Mutating a minibinder against a TIGR00725 family protein

The starting design is a 66-residue minibinder that rests three helices against a TIGR00725 family protein from Aquificota. Nothing here is measured: every structure and every effect is a prediction.

Target sequence: MRKCVAVIGSSQANEEEYEVAYQVGRHLAKKDVVVVCGGRGGVMEAVCKGAKEEGGITVGILTTYTGEEANPYVDIKINTGMSWNRNPIVVASGEFVVAIGGHWGTLSEIAYALILGKKVIGYKTHPIEGVKQVHSLQALLAEIDLSLEKM

Starting binder sequence: SDDEVDEAKRAVRSVLRYAEQYRRENDDDDDPEEARSLLNFLRAILEALDNGDDDDVFPLIFRARQ

Co-folded model of the target and the binder:
């Protein structure tokens, strides 16, 4: 069965957040891991773009019944119509969660992930107890690999 | 299980503590409704866990419990 990793972060990413998310997407795809995200812009778009460039599969869990908010790199749209109540589905669908930057939406997803007992690896995100914070792309990719090995 | 409930309580307390500090430090909050919704949700979940209503905690992640 294909493994899934949830990637969360703000819908508007700065240059660094975008590049890091993009490289995470490429890395996951090279490991035959499906990217699951909210399917919108910013970090979600960057990770989908990186995954697609390496031939990976991307899943967007979208807020509307139509999925028109999906970034152009989402392969599979799950049109929930649940508005922001879809956020727990994103994190529940991953074996673990990668969080890159973000504000209140990302904070709520971190909360759901921790309540569900999911591992959360964070890069320049909320420094919450229970989030494994890493401080470089190299460390982030290494922590992802460690988490994939425990599966 | 009891271990899963204890971990969930720890997580909720940790996130609640952080979120209240984050709200104070980010007073230019573009979405005060989202902040209040999250805090109210976390308080409701913690109360449910403390009252032994753990059978309902995970199904209610999608909606608040008192």
């Amino acid at each position: 069965m294909r493994k899934c990793v949830a990637v969360i972060g703000s819908s508007q990413a700065n240059e660094e957040e975008y590049e890091v998310a993009y490289q995470v997407g490429r890395h996951l795809a090279k490991k035959d891991v499906v990217v699951v995200c909210g399917g919108r812009g910013g970090v979600m778009e960057a990770v989908c773009k990186g995954a697609k460039e390496e031939g990976g599969i991307t899943v967007g869990i979208l807020t509307t019944y139509t999925g028109e908010e999906a970034n152009p790199y989402v392969d599979i749209k799950i049109n929930t119509g649940m508005s922001w109540n879809r956020n727990p589905i994103v994190v529940a669908s991953g074996e673990f969660v990668v969080a890159i930057g973000g504000h209140w939406g990302t904070l709520s997803e971190i909360a759901y992930a921790l309540i569900l007992g999911k591992k959360v690896i964070g890069y320049k995100t909320h420094p919450i107890e229970g989030v494994k914070q890493v401080h470089s792309l190299q460390a982030l990719l290494a922590e992802i690999d460690l988490s994939l090995e425990k599966m | 299980s009891d271990d899963e409930v204890d971990e969930a309580k720890r997580a909720v307390r940790s996130v609640l503590r952080y979120a209240e500090q984050y709200r104070r430090e980010n007073d230019d909050d573009d979405d005060p409704e989202e902040a209040r919704s999250l805090l109210n949700f976390l308080r409701a979940i913690l109360e449910a866990l403390d009252n032994g209503d753990d059978d309902d905690v995970f199904p209610l992640i999608f909606r608040a419990r008192q």

On binder helix 1, Ala11, Val12 and Val15 meet the target's Leu114, Ile115 and Ala111, respectively. Tyr18 and Tyr22 hydrogen-bond to target His126 and His103. The target's Trp104 lies against Tyr22 and Arg23, and against Glu34, Ala35 and Leu38 of helix 2. Further along, Phe41 meets target Tyr112, while helix 3 covers target Pro88, Ile115 and Leu116. Each mutant is made from, and compared with, the best design so far, called the parent.

Problem 1. Does asparagine in place of Ala19, with glutamate in place of Tyr22, improve predicted binding over the parent?

Solution. No, predicted binding declines sharply. In the parent, Ala19 grazes target Trp104 and Leu107, while Tyr22 bonds to His103 and lies against Trp104 and His126. The mutant cannot be placed reliably, so its contacts are unknown. Polar replacements may suit this largely nonpolar patch poorly, but either mutation could be responsible.

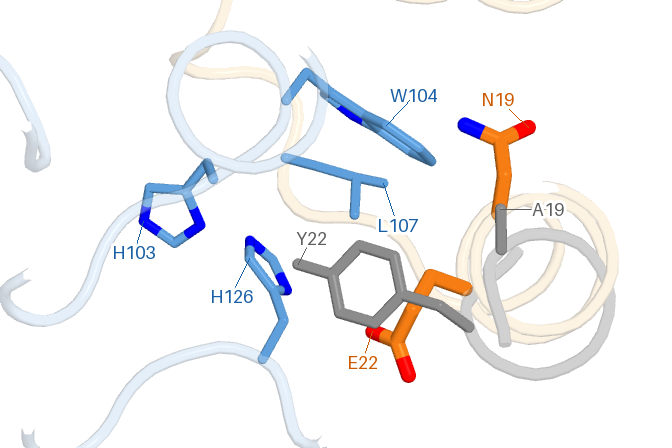
Glutamate in place of Tyr22 and asparagine in place of Ala19, with old side chains gray, new ones orange, and target His103, Trp104, Leu107 and His126 blue. These views use one predicted model apiece and draw its polar contacts as dashes; the discussion ignores those that don't recur across predictions.

Problem 2. True or false: with leucine in place of Ser14 and alanine in place of Val15, the binder is predicted to bind less well than the parent.

Solution. False; it is predicted to bind about as well. Leu14 rests against target Glu129, which serine only brushed, and Ala15 keeps valine's contact with target Ala111. A smaller side chain seems sufficient at position 15. The parent stays.

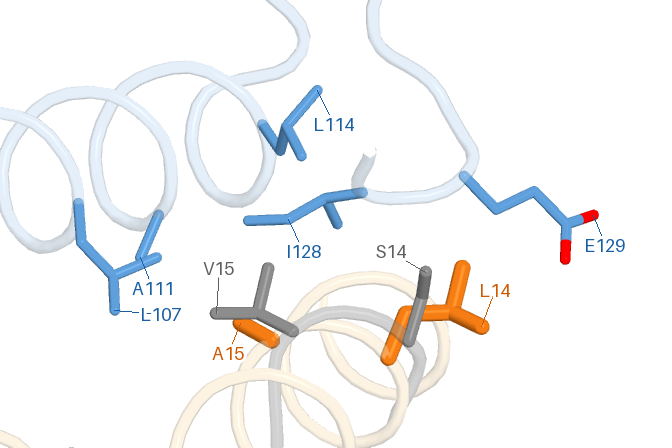
Alanine in place of Val15 and leucine in place of Ser14, with target Ala111, Ile128 and Glu129.

Problem 3. Determine whether the mutant with leucine in place of Arg23 and tryptophan in place of Glu34 retains, exceeds or falls short of the parent's predicted binding.

Solution. It falls short in the prediction and is dropped. Leu23 touches target Trp104, as arginine did. Trp34 meets target Trp104, Gly105 and Ser108 without glutamate's hydrogen bond to the Gly105 backbone, and binder Leu38 loses target Leu107. The bulky ring may disturb how helix 2 sits, although the mutations are not tested separately.

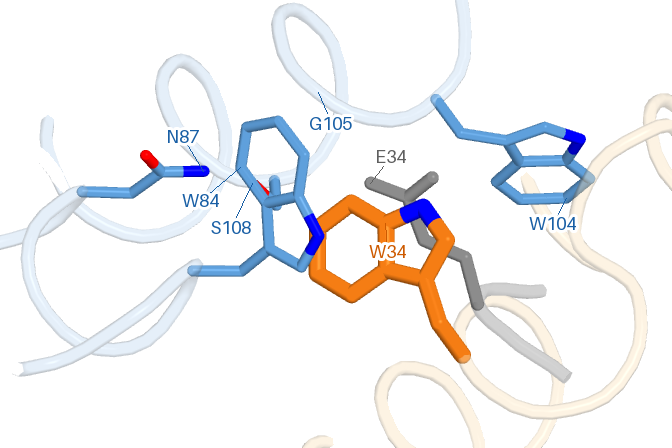
Tryptophan in place of Glu34, with target Trp84, Trp104, Gly105 and Ser108.

Problem 4. With tryptophan in place of Val15 and tyrosine in place of Glu34, is the mutant expected to bind less or more avidly than the parent?

Solution. Less avidly, by prediction, so the parent stays. Trp15 trades target Ala111 for Leu114, Ile115, Ile128 and a hydrogen bond to the Glu129 backbone. Tyr34 lies against target Trp84, Trp104 and Gly105, without glutamate's hydrogen bond. Meanwhile binder Ala11, Val12 and Phe58 lose nonpolar contacts, suggesting that one or both rings gain their contacts at the expense of the existing fit.

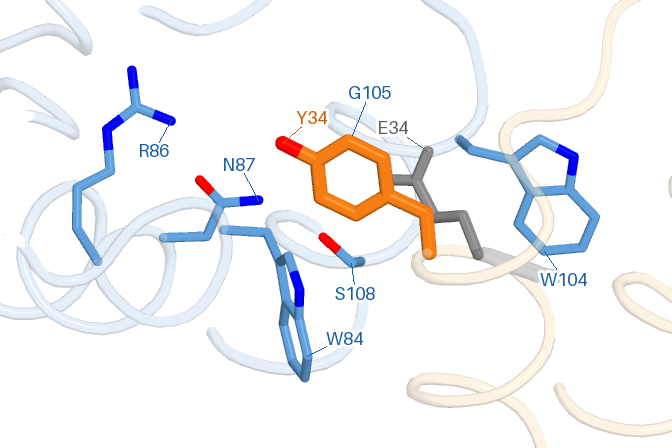
Tyrosine in place of Glu34, with target Trp84, Trp104 and Gly105.

Problem 5. Assess whether the mutant with leucine in place of Glu34 is likely to gain or lose predicted affinity.

Solution. It is predicted to gain affinity and becomes the parent. Leu34 gives up the bond to target Gly105 but keeps Trp104 and adds Trp84. Binder Ala19 settles against Trp104 and Tyr22 reaches target Leu107, while Phe62 leaves target Pro88. A medium-sized hydrophobic side chain probably suits these tryptophans better than a carboxylate, which is costly to remove from water, and may fit more easily than the aromatic rings tried earlier.

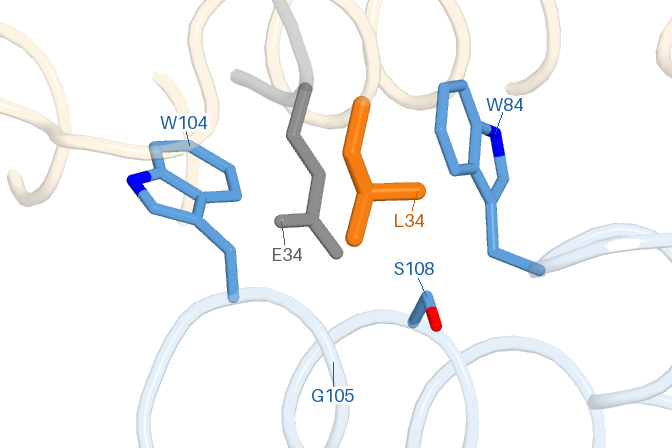
Leucine in place of Glu34, with target Trp84, Trp104 and Gly105.

Problem 6. Answer with up, down or flat: how does histidine in place of Arg23 affect predicted binding?

Solution. Flat, in the prediction. Histidine takes over arginine's contact with target Trp104, though binder Ala19 loses its own. Both side chains have planar groups that can lie against an aromatic ring, which may explain the tolerance. Arg23 stays.

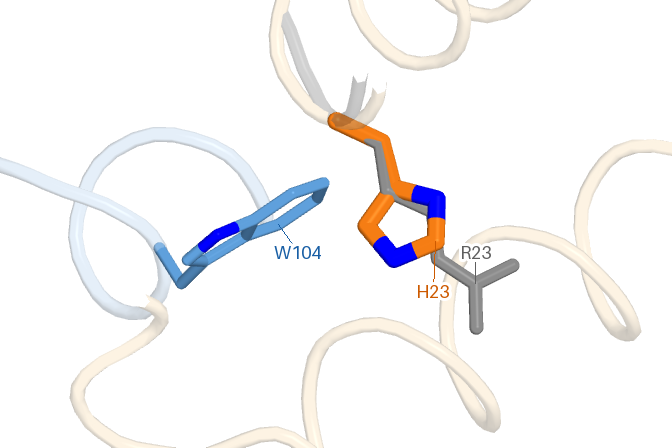
Histidine in place of Arg23, with target Trp104.

Problem 7. Compared with the parent, does glycine in place of Ala19, with aspartate in place of Tyr22, improve predicted binding?

Solution. No, predicted binding declines steeply, and the mutant is discarded. In the parent, both residues touch target Trp104, and Tyr22 also engages His103, Leu107 and His126. No dependable bound arrangement emerges for the mutant. Glycine tends to loosen helices and aspartate lacks tyrosine's ring and reach, so both could contribute.

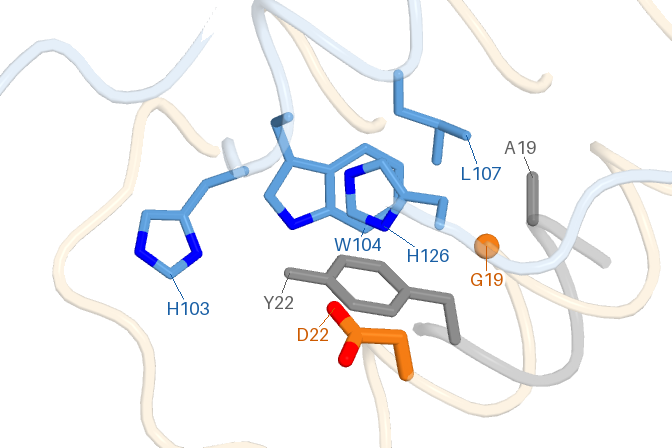
Aspartate in place of Tyr22 and glycine in place of Ala19, with target His103, Trp104, Leu107 and His126.

Problem 8. True or false: with arginine in place of Glu7 and threonine in place of Arg65, the binder is no longer expected to bind as well as the parent.

Solution. False; it is predicted to bind better, and both mutations are carried forward. Neither old residue had a lasting target contact. Arg7 now reaches target Gly117, and Thr65, on helix 3, brushes target Asn85 and Tyr112. Binder Ala11 gains target Ile115, while Glu33 loses target Trp84. The interface may benefit from extending its edges, but neither mutation can be credited alone.

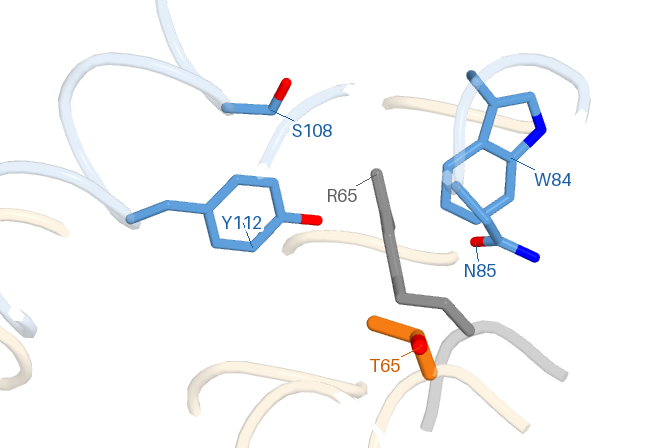
Threonine in place of Arg65, with target Asn85 and Tyr112.

Problem 9. Determine whether methionine in place of Asp30, with aspartate in place of Ser37, retains, exceeds or falls short of the parent's predicted binding.

Solution. It retains the predicted binding. Loop position 30 makes no stable target contact with either side chain. On helix 2, Asp37 hydrogen-bonds to target Trp84, which serine simply touched. The new bond may only repay the cost of taking aspartate away from water. Neither mutation is kept.

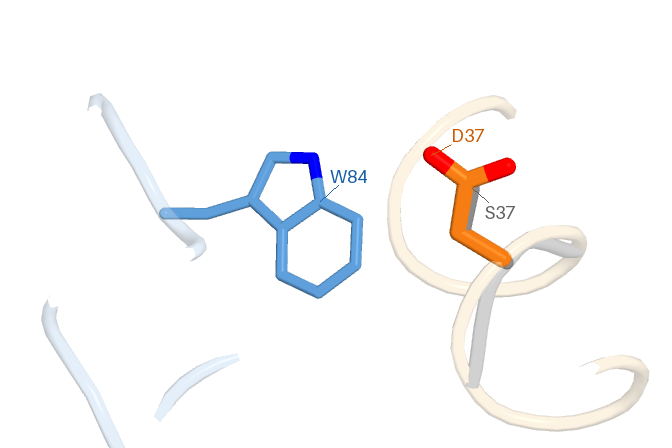
Aspartate in place of Ser37, with target Trp84.

Problem 10. With histidine in place of Arg23 in the present parent, is the mutant expected to bind less or more avidly?

Solution. About equally avidly, by prediction. Histidine again preserves the contact with target Trp104, so the mutations at positions 7 and 65 appear to leave this site's tolerance intact. The parent is unchanged.

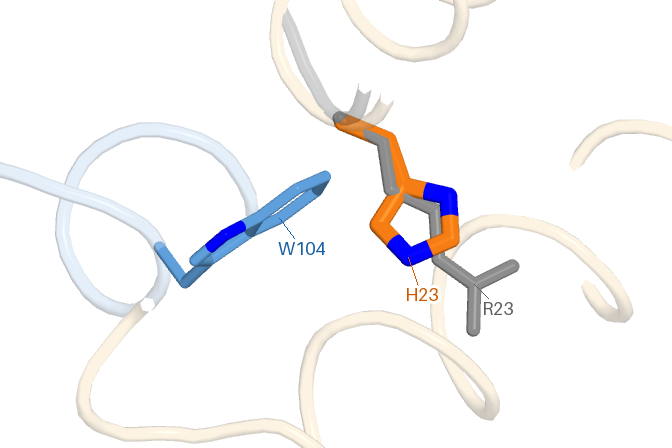
Histidine in place of Arg23, beside target Trp104.

Problem 11. Assess whether the mutant with isoleucine in place of Val12 and tyrosine in place of Thr65 is likely to gain or lose predicted affinity.

Solution. Likely neither; predicted affinity holds, and the parent stays. Ile12 meets target Ile115 as valine did. Tyr65 turns threonine's glancing contacts into a firmer one with target Asn85 and a hydrogen bond to Tyr112. However, binder Phe41 loses Ile115, and Ile61 loses Ile115 and Leu116, so gains and losses may cancel.

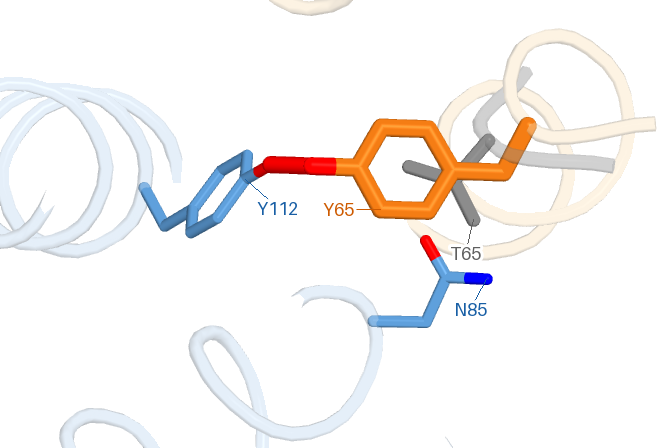
Tyrosine in place of Thr65, with target Asn85 and Tyr112.

Problem 12. Answer with up, down or flat: how does aspartate in place of Tyr22, with leucine in place of Ala35, affect predicted binding?

Solution. Down, by a large predicted margin, and the mutant is dropped. Both positions still touch target Trp104, but Asp22 lacks tyrosine's bond to His103 and its contacts with Leu107 and His126. Binder Ala19, Arg23 and Asp29 also lose Trp104, and a new salt bridge from Arg17 to target Glu129 does not compensate. Every mutant lacking Tyr22 fares far worse, which points to its importance, although each carries a second mutation.

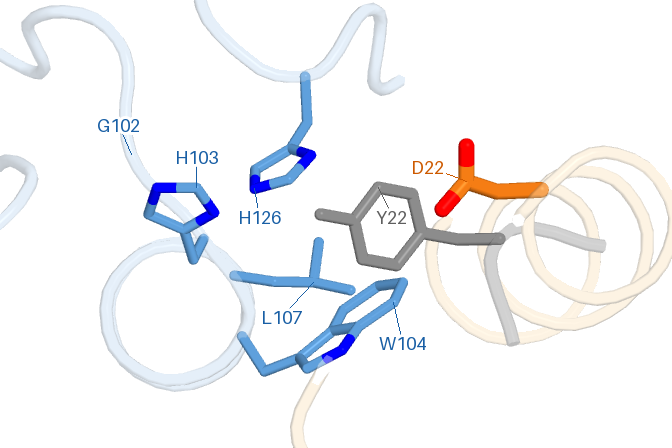
Aspartate in place of Tyr22, with target His103, Trp104, Leu107 and His126.

Problem 13. Does glutamate in place of Asp28 improve predicted binding over the parent?

Solution. No, predicted binding is on a par. Neither acid makes a lasting target contact from this loop, and the charge is unchanged. Binder Glu33 regains target Trp84 without evident benefit. Asp28 stays.

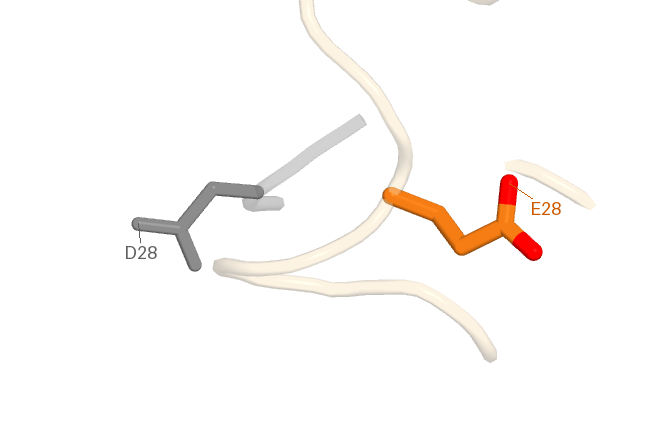
Glutamate in place of Asp28, with the old binder laid onto the new pose and no target residue near enough to draw.

Problem 14. True or false: with serine in place of Val12 and alanine in place of Phe58, the binder is predicted to bind less well than the parent.

Solution. False; it is predicted to bind better and becomes the parent. Ser12 only grazes target Ile115, where valine sat firmly, and Ala58 gives up phenylalanine's contact with target Leu116. These reduced contacts do not explain the improvement, and neither mutation is tested alone.

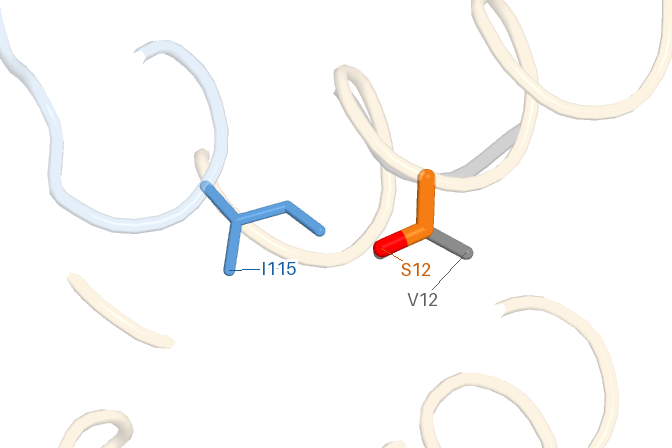
Serine in place of Val12, with target Ile115.

Problem 15. Determine whether histidine in place of Arg23, with glutamate in place of Asp28, retains, exceeds or falls short of the parent's predicted binding.

Solution. It retains the predicted binding. His23 keeps target Trp104, binder Ala19 loses it, and position 28 remains out of contact. Mutations that were neutral separately are also neutral together here, and neither is adopted.

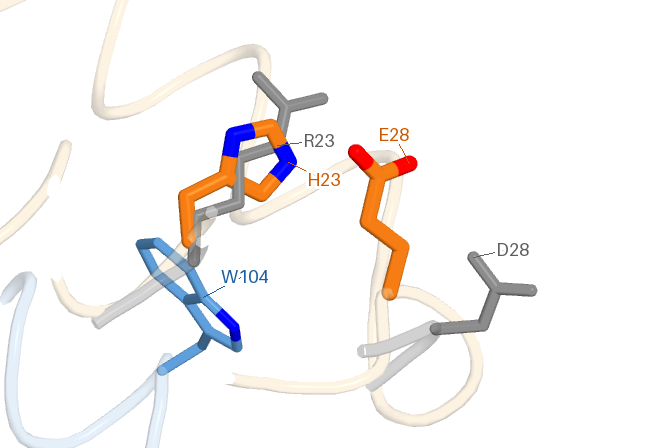
Histidine in place of Arg23 and glutamate in place of Asp28, with target Trp104.

Problem 16. With only glutamate in place of Asp28, is the mutant expected to bind less or more avidly than the present parent?

Solution. About equally avidly, by prediction. Lengthening this loop side chain by a methylene group still brings no stable target contact. The parent stays.

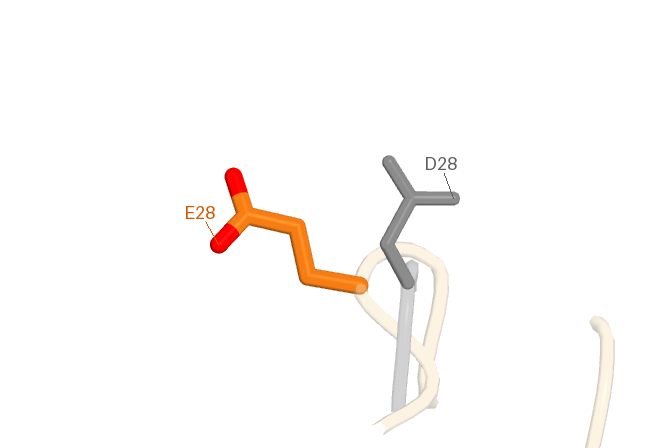
Glutamate in place of Asp28, with no target residue near enough to draw.

Problem 17. Assess whether the mutant with alanine in place of Ser14 and serine in place of Val15 is likely to gain or lose predicted affinity.

Solution. Likely neither; predicted affinity holds. Ala14 skims target Ile128 and Glu129 as serine did, Ser15 keeps target Ala111, and binder Ala19 gains target Leu107. Position 15 again seems to accept a small side chain, even a polar one. Neither mutation is kept.

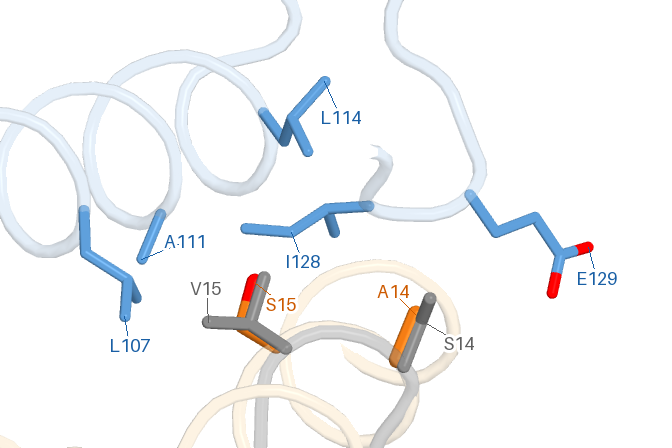
Serine in place of Val15 and alanine in place of Ser14, with target Ala111, Ile128 and Glu129.

The best design overall is the mutant from Problem 14. It carries arginine in place of Glu7, serine in place of Val12, leucine in place of Glu34, alanine in place of Phe58 and threonine in place of Arg65. It is predicted to bind far better than the starting design, and its interface is modelled with confidence.

Final binder sequence: SDDEVDRAKRASRSVLRYAEQYRRENDDDDDPELARSLLNFLRAILEALDNGDDDDVAPLIFRATQ

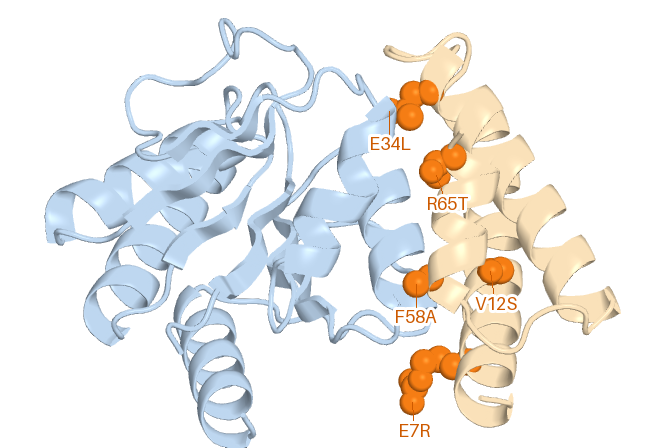
The final complex, with the target pale blue, the binder pale orange and side chains that differ from the start as orange spheres.

The predictions favor a binder that surrounds target Trp104 and Leu107 with well-fitted, mostly nonpolar surfaces. Tyr22 appears central, combining a broad ring with a hydrogen bond to target His103. Tyr18 plays a similar part at target His126, though it is never mutated. Leucine at position 34, against target Trp84 and Trp104, is the only improvement traced to a single mutation. Small Ala19 and Ala35, hydrophobic Leu38, and arginine or histidine at position 23 complete this patch.

Elsewhere, the modelled interface rests on nonpolar Ala11, Phe41, Val57 and Ile61 around target Ile115. The predictions favor arginine at position 7 paired with threonine at 65, and serine at 12 paired with alanine at 58. Position 15 accepts valine, alanine or serine, while the loop mutations at 28 and 30 make little difference.

The predictions argue against an acidic residue at position 22 and, less firmly, against large aromatic rings at 15 or 34 and replacements for Ala19 or Ala35. All of these cautions come from paired mutations. Extra bulk deserves particular suspicion when its new contacts come with the loss of existing ones.